A helical minibinder against a VRR-NUC domain protein

The surface covered by the binder lies on a VRR-NUC domain-containing protein from Rhizobiaceae. It consists of hydrophobic strand residues, bordered by loops rich in glycine and proline and by helices bearing polar and charged side chains. The binder, 63 residues long, lays two helices across it. Every structure and binding outcome described here is computed rather than measured.

Target sequence: MKESQIHKAVVQHWRALGNPGTLVATIPNMGSMGQYGLTKGLPDLIIIGPGIHGYLELKTEVGKLTQPQREFQALCTDRGIPFFVTHGRDEPIRLLEDLGIVRRAA

Starting binder sequence: SQREKLEVRYDHLQSQKEAAERKIKRQEAIGGAEADIMIAGYKKIVKWSERQMALVKAALKLV

Structure prediction before any mutation:
Amino acid sequence: MKESQIHKAVVQHWRALGNPGTLVATIPNMGSMGQYGLTKGLPDLIIIGPGIHGYLELKTEVGKLTQPQREFQALCTDRGIPFFVTHGRDEPIRLLEDLGIVRRAA
Amino acid sequence: SQREKLEVRYDHLQSQKEAAERKIKRQEAIGGAEADIMIAGYKKIVKWSERQMALVKAALKLV
């Protein structure tokens, strides 16, 4: 499954099953060269829930962090900011359920 | 190498878990309803990180 398809599925899942007071939002990434103020290596998503404020990078099953993404991850680690990396379609949904950001499917 | 990538992932998860555990201790010292909300969130991060570390450890046995 392509990364863009995973991204769409995760956002649509939150729109359908997101708990009140939560957010899953796309961080713009236009290759950083075309928009003023964008930073390379930003993750795909901001995620917010009760006691949760962090970032989620979505990868395909074989996807890897780029060097700018690894630098962003290191900064998050150094500052104690949650940074999640998930692979495939199901793992990010499981994460959002485990964090209480979306309801579990019946 | 595949082993090295898994080891880096494990170390990141461990650092994330330890950071969340430190934040839990700080909130326990503060106390109150707001602190309880934050602790609940940090505990979810700890739990998720521990589960992912176990999966990475299992994957390391296969390489």

At the outset, the binder's first helix runs past target Lys64, Gln73, Thr77, Gly80 and Phe83. Its second extends from target Pro50 and Gly51, across Ile52 and Phe84, to the helix carrying Arg94 and Asp98. Each design is made from the best so far, called the incumbent, and compared with it.

1. Gln52Lys replaces a glutamine on the binder's second helix that only grazes target Glu91. The predicted verdict for binding is improvement, and the design becomes the incumbent. Lys52 forms a salt bridge with Glu91, which probably outweighs the loss of packing between binder Arg51 and target Arg94.

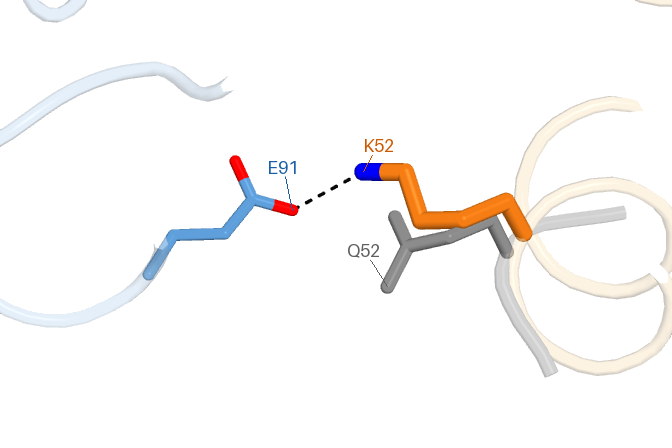
Gln52Lys beside target Glu91, with the old side chain gray, the new one orange and the target residue blue. In every panel, a dashed line is a polar contact in that particular model; the discussion ignores those that don't recur across predictions.

2. Lys23Asp alters a first-helix lysine that hydrogen-bonds to the backbone of target Gly80. Predicted affinity falls sharply, and the incumbent stands. The model finds no reliable placement for the binder, so the new contacts are unknown. Aspartate may simply be too short to reach the loop.

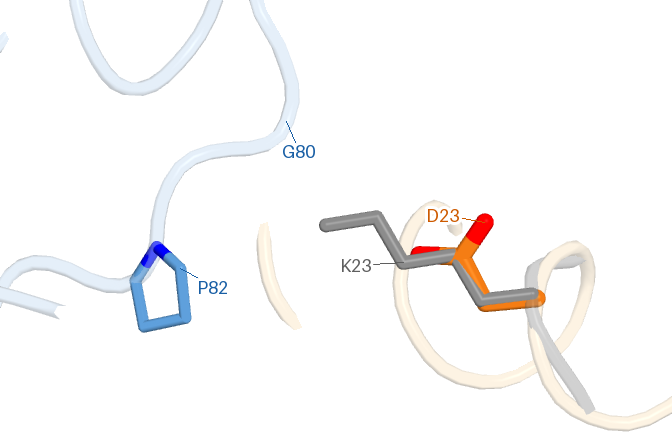
Lys23Asp laid onto the earlier design's pose, with target Gly80 and Pro82.

3. Ala20Met lengthens a first-helix residue that has no consistent contact with the target. The model says the interface strengthens, and the substitution is kept. Met20 rests against target Pro82, while binder Lys23 trades its hydrogen bond to Gly80 for packing. The flexible, nonpolar methionine plausibly covers a proline ring that alanine cannot reach.

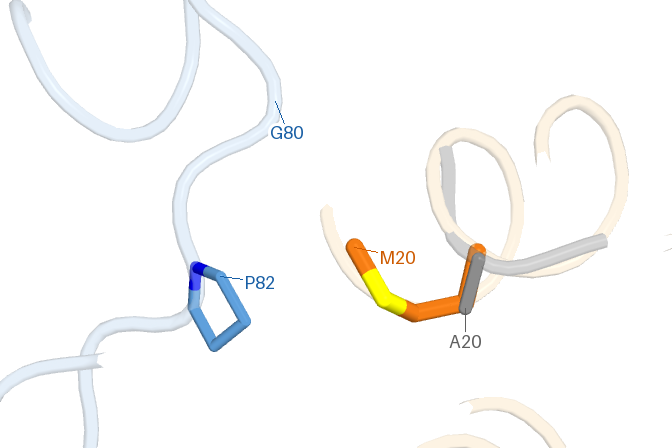
Ala20Met with target Gly80 and Pro82.

4. Ala19Tyr, Lys44Met and Lys52Asn come together. In the incumbent, Ala19 brushes target Gly80, Lys44 lies against target Leu99, and Lys52 pairs with target Glu91. With these substitutions, the binder is predicted to hold far less firmly, and none is kept. No dependable complex emerges. Asparagine cannot preserve the salt bridge, but this design alone cannot apportion the blame.

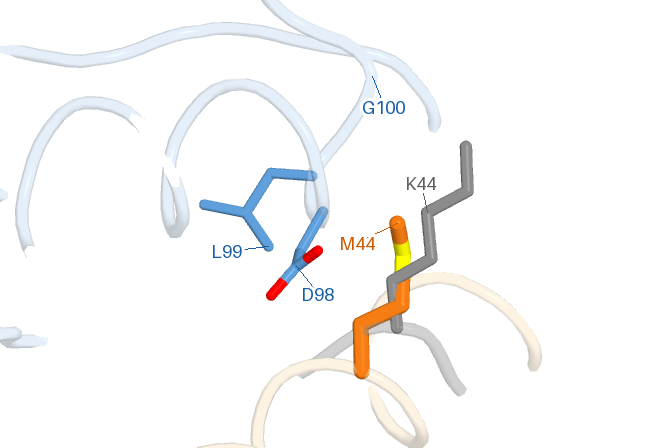
Lys44Met with target Asp98, Leu99 and Gly100.

5. Leu55Glu puts an acid at a second-helix position that makes no lasting target contact. The computed verdict is improvement, and Glu55 is carried forward. It sits near target Glu91, a pairing of like charges that does not explain the gain. Glutamate might instead stabilize its own helix, where Arg51 and Lys52 lie about a turn away.

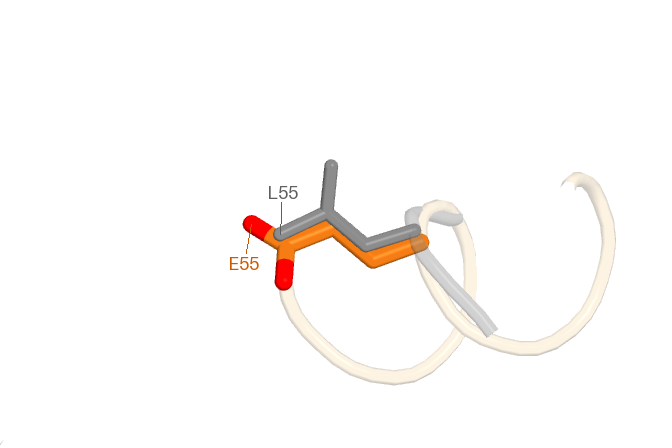
Leu55Glu, with no target residue close enough to be drawn.

6. Lys44Tyr exchanges the lysine lying against target Leu99 for an aromatic residue. Expected affinity drops steeply, so Lys44 stays. The binder can no longer be positioned with confidence. A rigid ring may fit poorly where the slender lysine chain meets the end of the target helix.

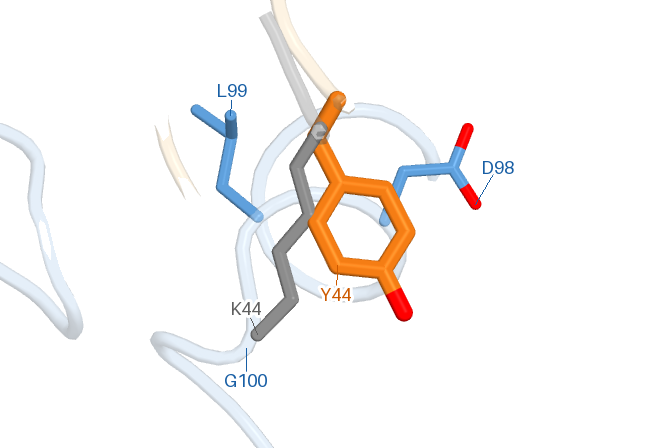
Lys44Tyr with target Asp98, Leu99 and Gly100.

7. Lys23Ile replaces the lysine packed against target Gly80 with a branched hydrocarbon. The model says the interface weakens greatly, and the incumbent stands. Ile23 still meets Gly80, now joined by binder Met20, but binder Ile37 and Met38 lose target Pro50 and Gly51. The substitution appears to disturb the seating of the other helix.

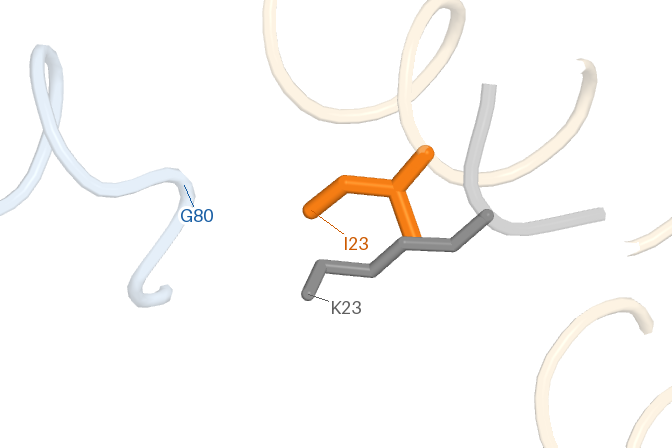
Lys23Ile with target Gly80.

8. Lys23Leu places a different hydrocarbon at the same contact with target Gly80. With leucine, the binder is predicted to hold much less firmly, and lysine is retained. Leu23 only skims Gly80, although binder Met20 gains packing there. The position seems to suit a long chain with a polar tip better than a shorter, branched one.

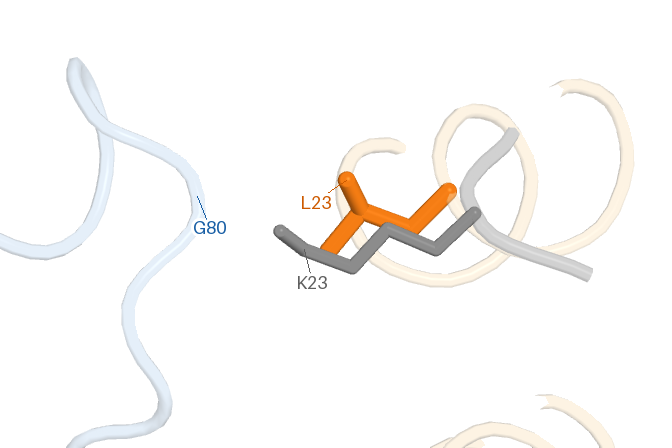
Lys23Leu with target Gly80.

9. Lys23Gln, Gly41His and Tyr42Phe are combined. Beforehand, Lys23 leans on target Gly80, Gly41 lightly touches target Pro50, Gly51 and Ile52, and Tyr42 grazes Gly51. The predicted verdict is severe impairment, and all are dropped. No trustworthy arrangement is found. Histidine could crowd a loop that glycine lets the helix approach, though its effect is not isolated.

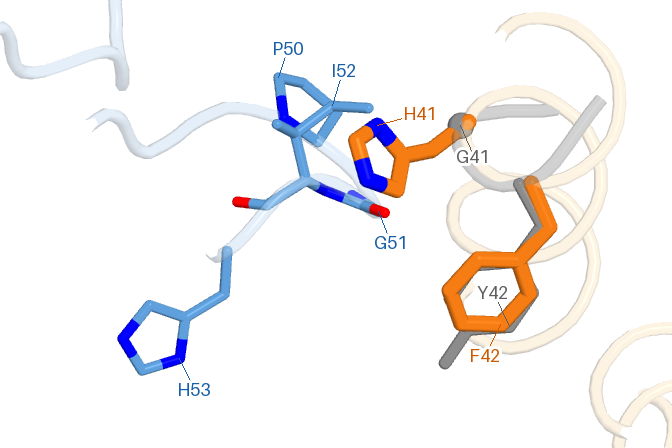
Gly41His and Tyr42Phe laid onto the earlier design's pose, with target Pro50, Gly51, Ile52 and His53.

10. Met20Tyr changes the methionine resting on target Pro82. Computed affinity decreases greatly, and Met20 remains. The model cannot settle on a bound position. Aromatic rings often pack well against proline, but this space may admit only a narrower, more pliable side chain.

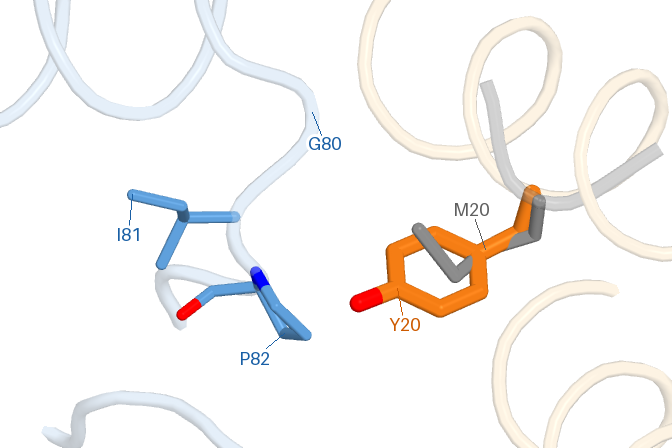
Met20Tyr with target Gly80, Ile81 and Pro82.

11. Ile45Ala trims a second-helix residue nestled against target Ile52, Pro82 and Phe84. The modelled interface becomes much weaker, and the incumbent stands. Ala45 retains only Phe84, and binder Ile37 loses target Pro50. Binder Trp48 shifts from target Asp98 toward Glu91 and Arg94, while binder Met20 picks up Gly80. These adjustments apparently cannot make up for an underfilled hydrophobic centre.

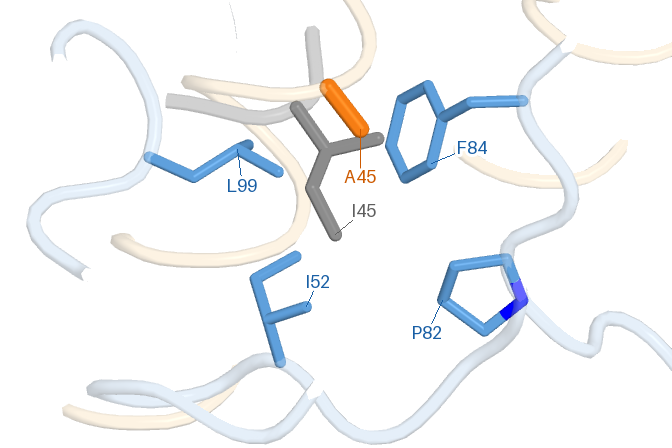
Ile45Ala with target Ile52, Pro82, Phe84 and Leu99.

12. Lys23Glu, Tyr42His and Ser49Asn alter, respectively, the packing against target Gly80, a glancing contact with target Gly51, and a position with no regular partner. The binder is predicted to hold about as firmly, so the incumbent is unchanged. Glu23 scarcely reaches Gly80, His42 hydrogen-bonds to the Gly51 backbone, and Asn49 brushes target Phe84. Binder Met20 adds packing with Gly80, and binder Trp48 with Glu91 and Arg94. These gains may offset a cost at position 23, or the long, polar glutamate may itself be tolerated.

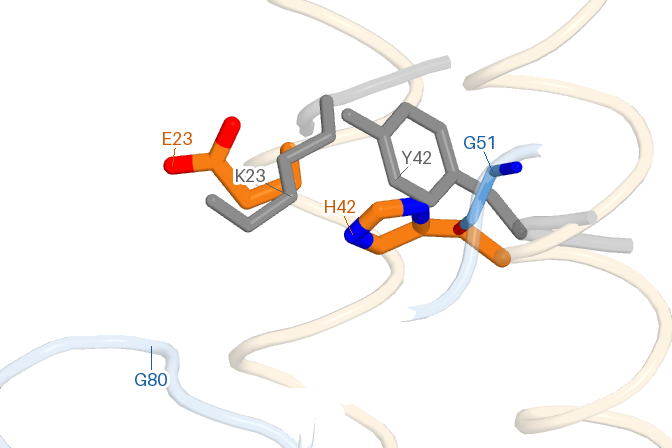
Lys23Glu and Tyr42His with target Gly51 and Gly80.

13. His12Tyr, Trp48Phe and Arg51Lys are made together. In the incumbent, His12 lies against target Gln73 and Phe83, Trp48 covers target Phe84, Leu95 and Asp98, and Arg51 forms a salt bridge with Asp98. The computed verdict is a large impairment, and none is kept. Tyr12 preserves the packing and adds a hydrogen bond to the Phe83 backbone. Phe48 and Lys51, however, both lose Asp98, the lysine merely grazing target Arg94. Reduced reach toward that helix is a plausible cause, though no single substitution can be blamed.

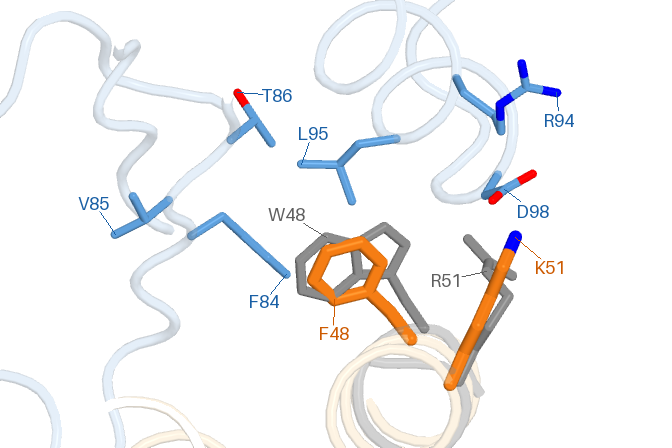
Trp48Phe and Arg51Lys with target Phe84, Val85, Thr86, Arg94, Leu95 and Asp98.

14. Gln16Val replaces a first-helix glutamine that hydrogen-bonds to the backbone of target Phe83. Predicted affinity decreases, and Gln16 stays. Valine makes only faint contact with Phe83, and its side chain cannot bond to the strand. That loss probably outweighs the new hydrogen bond and packing between binder Arg9 and target His87.

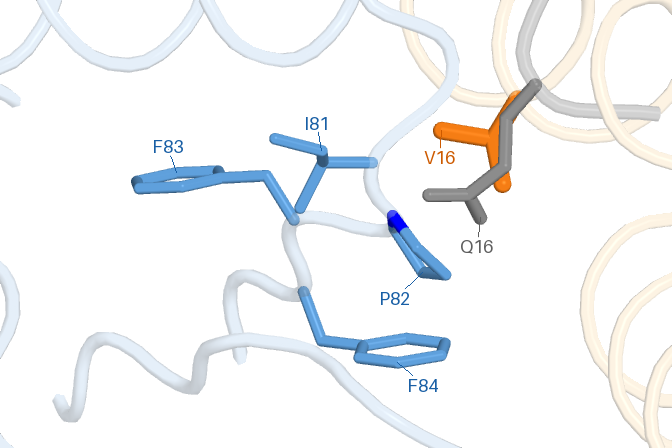
Gln16Val with target Ile81, Pro82, Phe83 and Phe84.

15. Arg51Pro changes the arginine paired with target Asp98. The model says the interface weakens, and the incumbent stands. Pro51 has no stable target contact, binder Trp48 loses Asp98, and binder Glu55 is no longer near target Glu91. Although binder His12 gains a hydrogen bond to target Thr77, the missing salt bridge and proline's tendency to distort helices could each account for the decline.

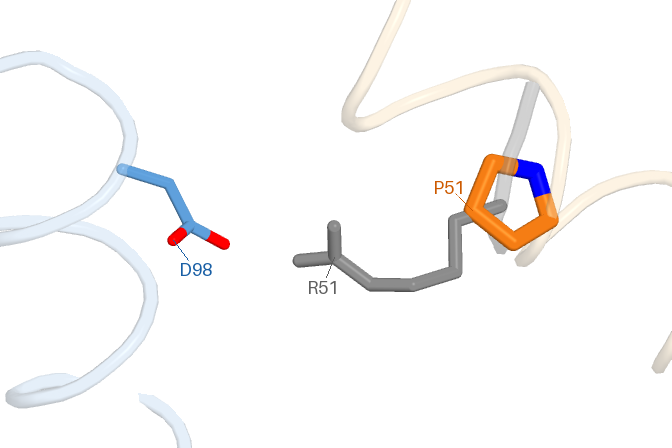
Arg51Pro with target Asp98.

16. Gln16Ile puts isoleucine in place of the amide bonded to the backbone of target Phe83. With it, the binder is expected to hold less firmly, and glutamine is retained. Ile16 only skims target Pro82 and Phe83. As with valine, a branched hydrocarbon seems a poor partner for exposed backbone.

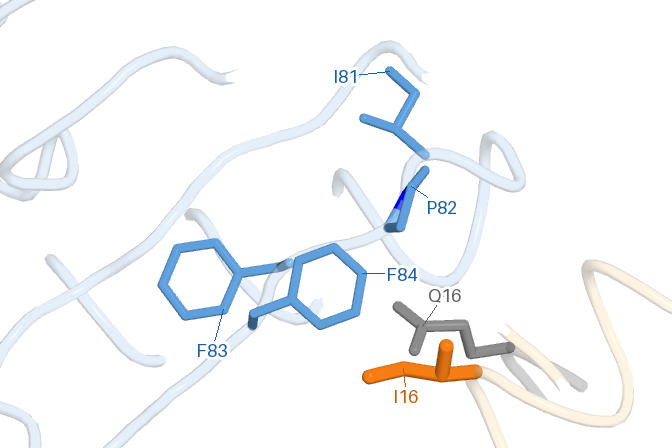
Gln16Ile with target Ile81, Pro82, Phe83 and Phe84.

17. Lys52Asn, now on its own, replaces the lysine that both packs against target Glu91 and forms a salt bridge with it. The predicted verdict is severe impairment, so Lys52 stays. Asn52 hardly reaches Glu91, and binder Glu55 also ceases to lie near that residue. Together with design 1, this suggests that the site rewards a long, positively charged side chain. The substitution could also account for much of the loss in design 4.

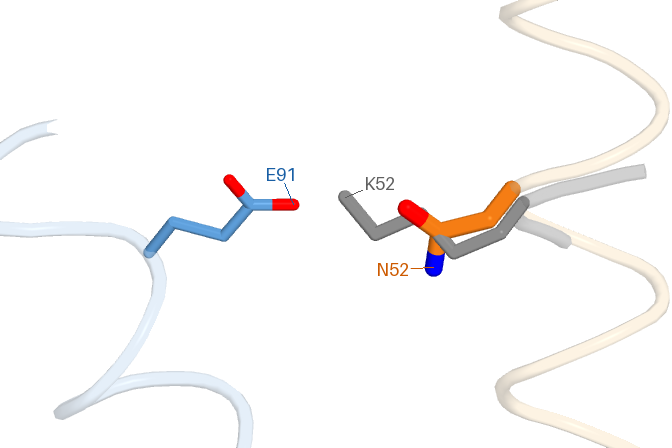
Lys52Asn with target Glu91.

18. Tyr42His, Ser49Asn and Lys57Glu all fall on the second helix, where Tyr42 grazes target Gly51 and the others have no persistent target contact. Computed affinity increases, and the design becomes the incumbent. His42 and Asn49 touch target Gly51 and Phe84 only lightly, and Glu57 has no regular partner, but binder Trp48 gains packing against target Glu91 and Arg94. Better seating of the tryptophan may contribute, although those contacts also appear in designs 11 and 12 without a net gain. Credit belongs to the substitutions as a group.

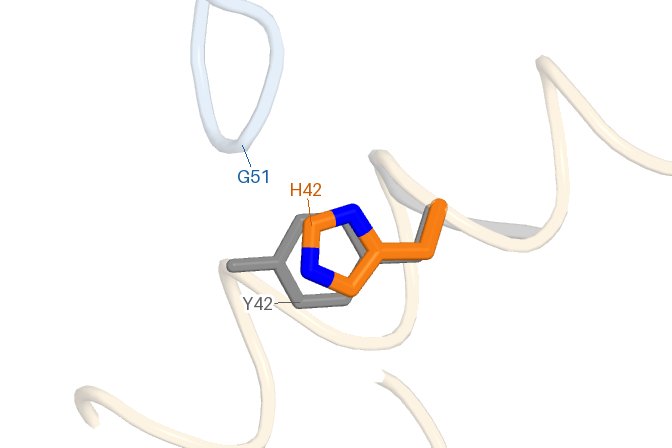
Tyr42His with target Gly51.

19. Arg51Glu reverses the charge of a residue that pairs with target Asp98 while lying near the like-charged target Arg94. The model leaves the interface about as strong as before, and the incumbent stands. Glu51 loses the salt bridge and sits near Asp98, while binder His12 gains a hydrogen bond to target Thr77. Between an acid and a base, either charge probably meets some repulsion. This suggests that the cost of proline here involves more than the lost bridge.

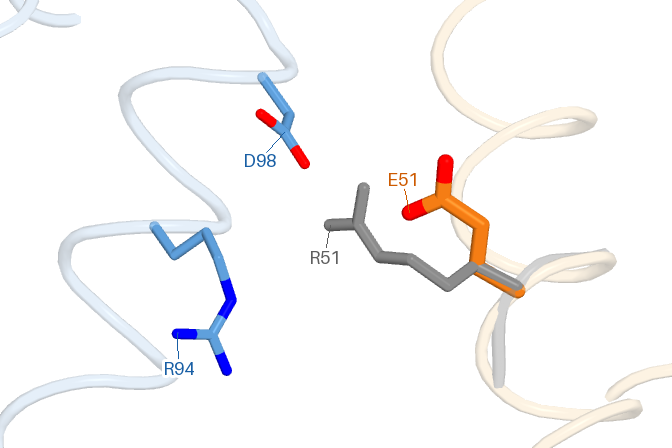
Arg51Glu with target Arg94 and Asp98.

The best design overall is design 18, which carries Ala20Met, Tyr42His, Ser49Asn, Gln52Lys, Leu55Glu and Lys57Glu. It is predicted to bind far better than the starting binder, and its interface is modelled with confidence.

Final binder sequence: SQREKLEVRYDHLQSQKEAMERKIKRQEAIGGAEADIMIAGHKKIVKWNERKMAEVEAALKLV

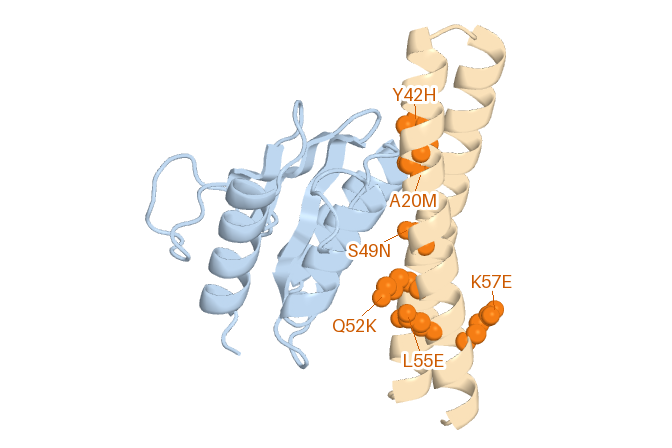
The whole final complex, with the target pale blue, the binder pale orange and the side chains that differ from the start as orange spheres.

The predictions favor a binder that fills the target's hydrophobic centre, with Ile45 against target Ile52, Pro82 and Phe84, and a flexible Met20 on Pro82. Binder Trp48 spreads from Phe84 onto the neighbouring helix, although its contribution is never isolated. Around this centre they favor long polar side chains: Gln16 bonded to the backbone of target Phe83, Lys23 reaching target Gly80, Lys44 along target Leu99, and Lys52 paired with target Glu91. Binder Glu55, and His42, Asn49 and Glu57 as a group, are favored for less evident reasons, while position 51 accepts arginine or glutamate.

On the binder, the predictions disfavor alanine at position 45, tyrosine at 20 or 44, branched hydrocarbons at 16 or 23, aspartate at 23, proline at 51, and a neutral amide in place of the lysine at 52.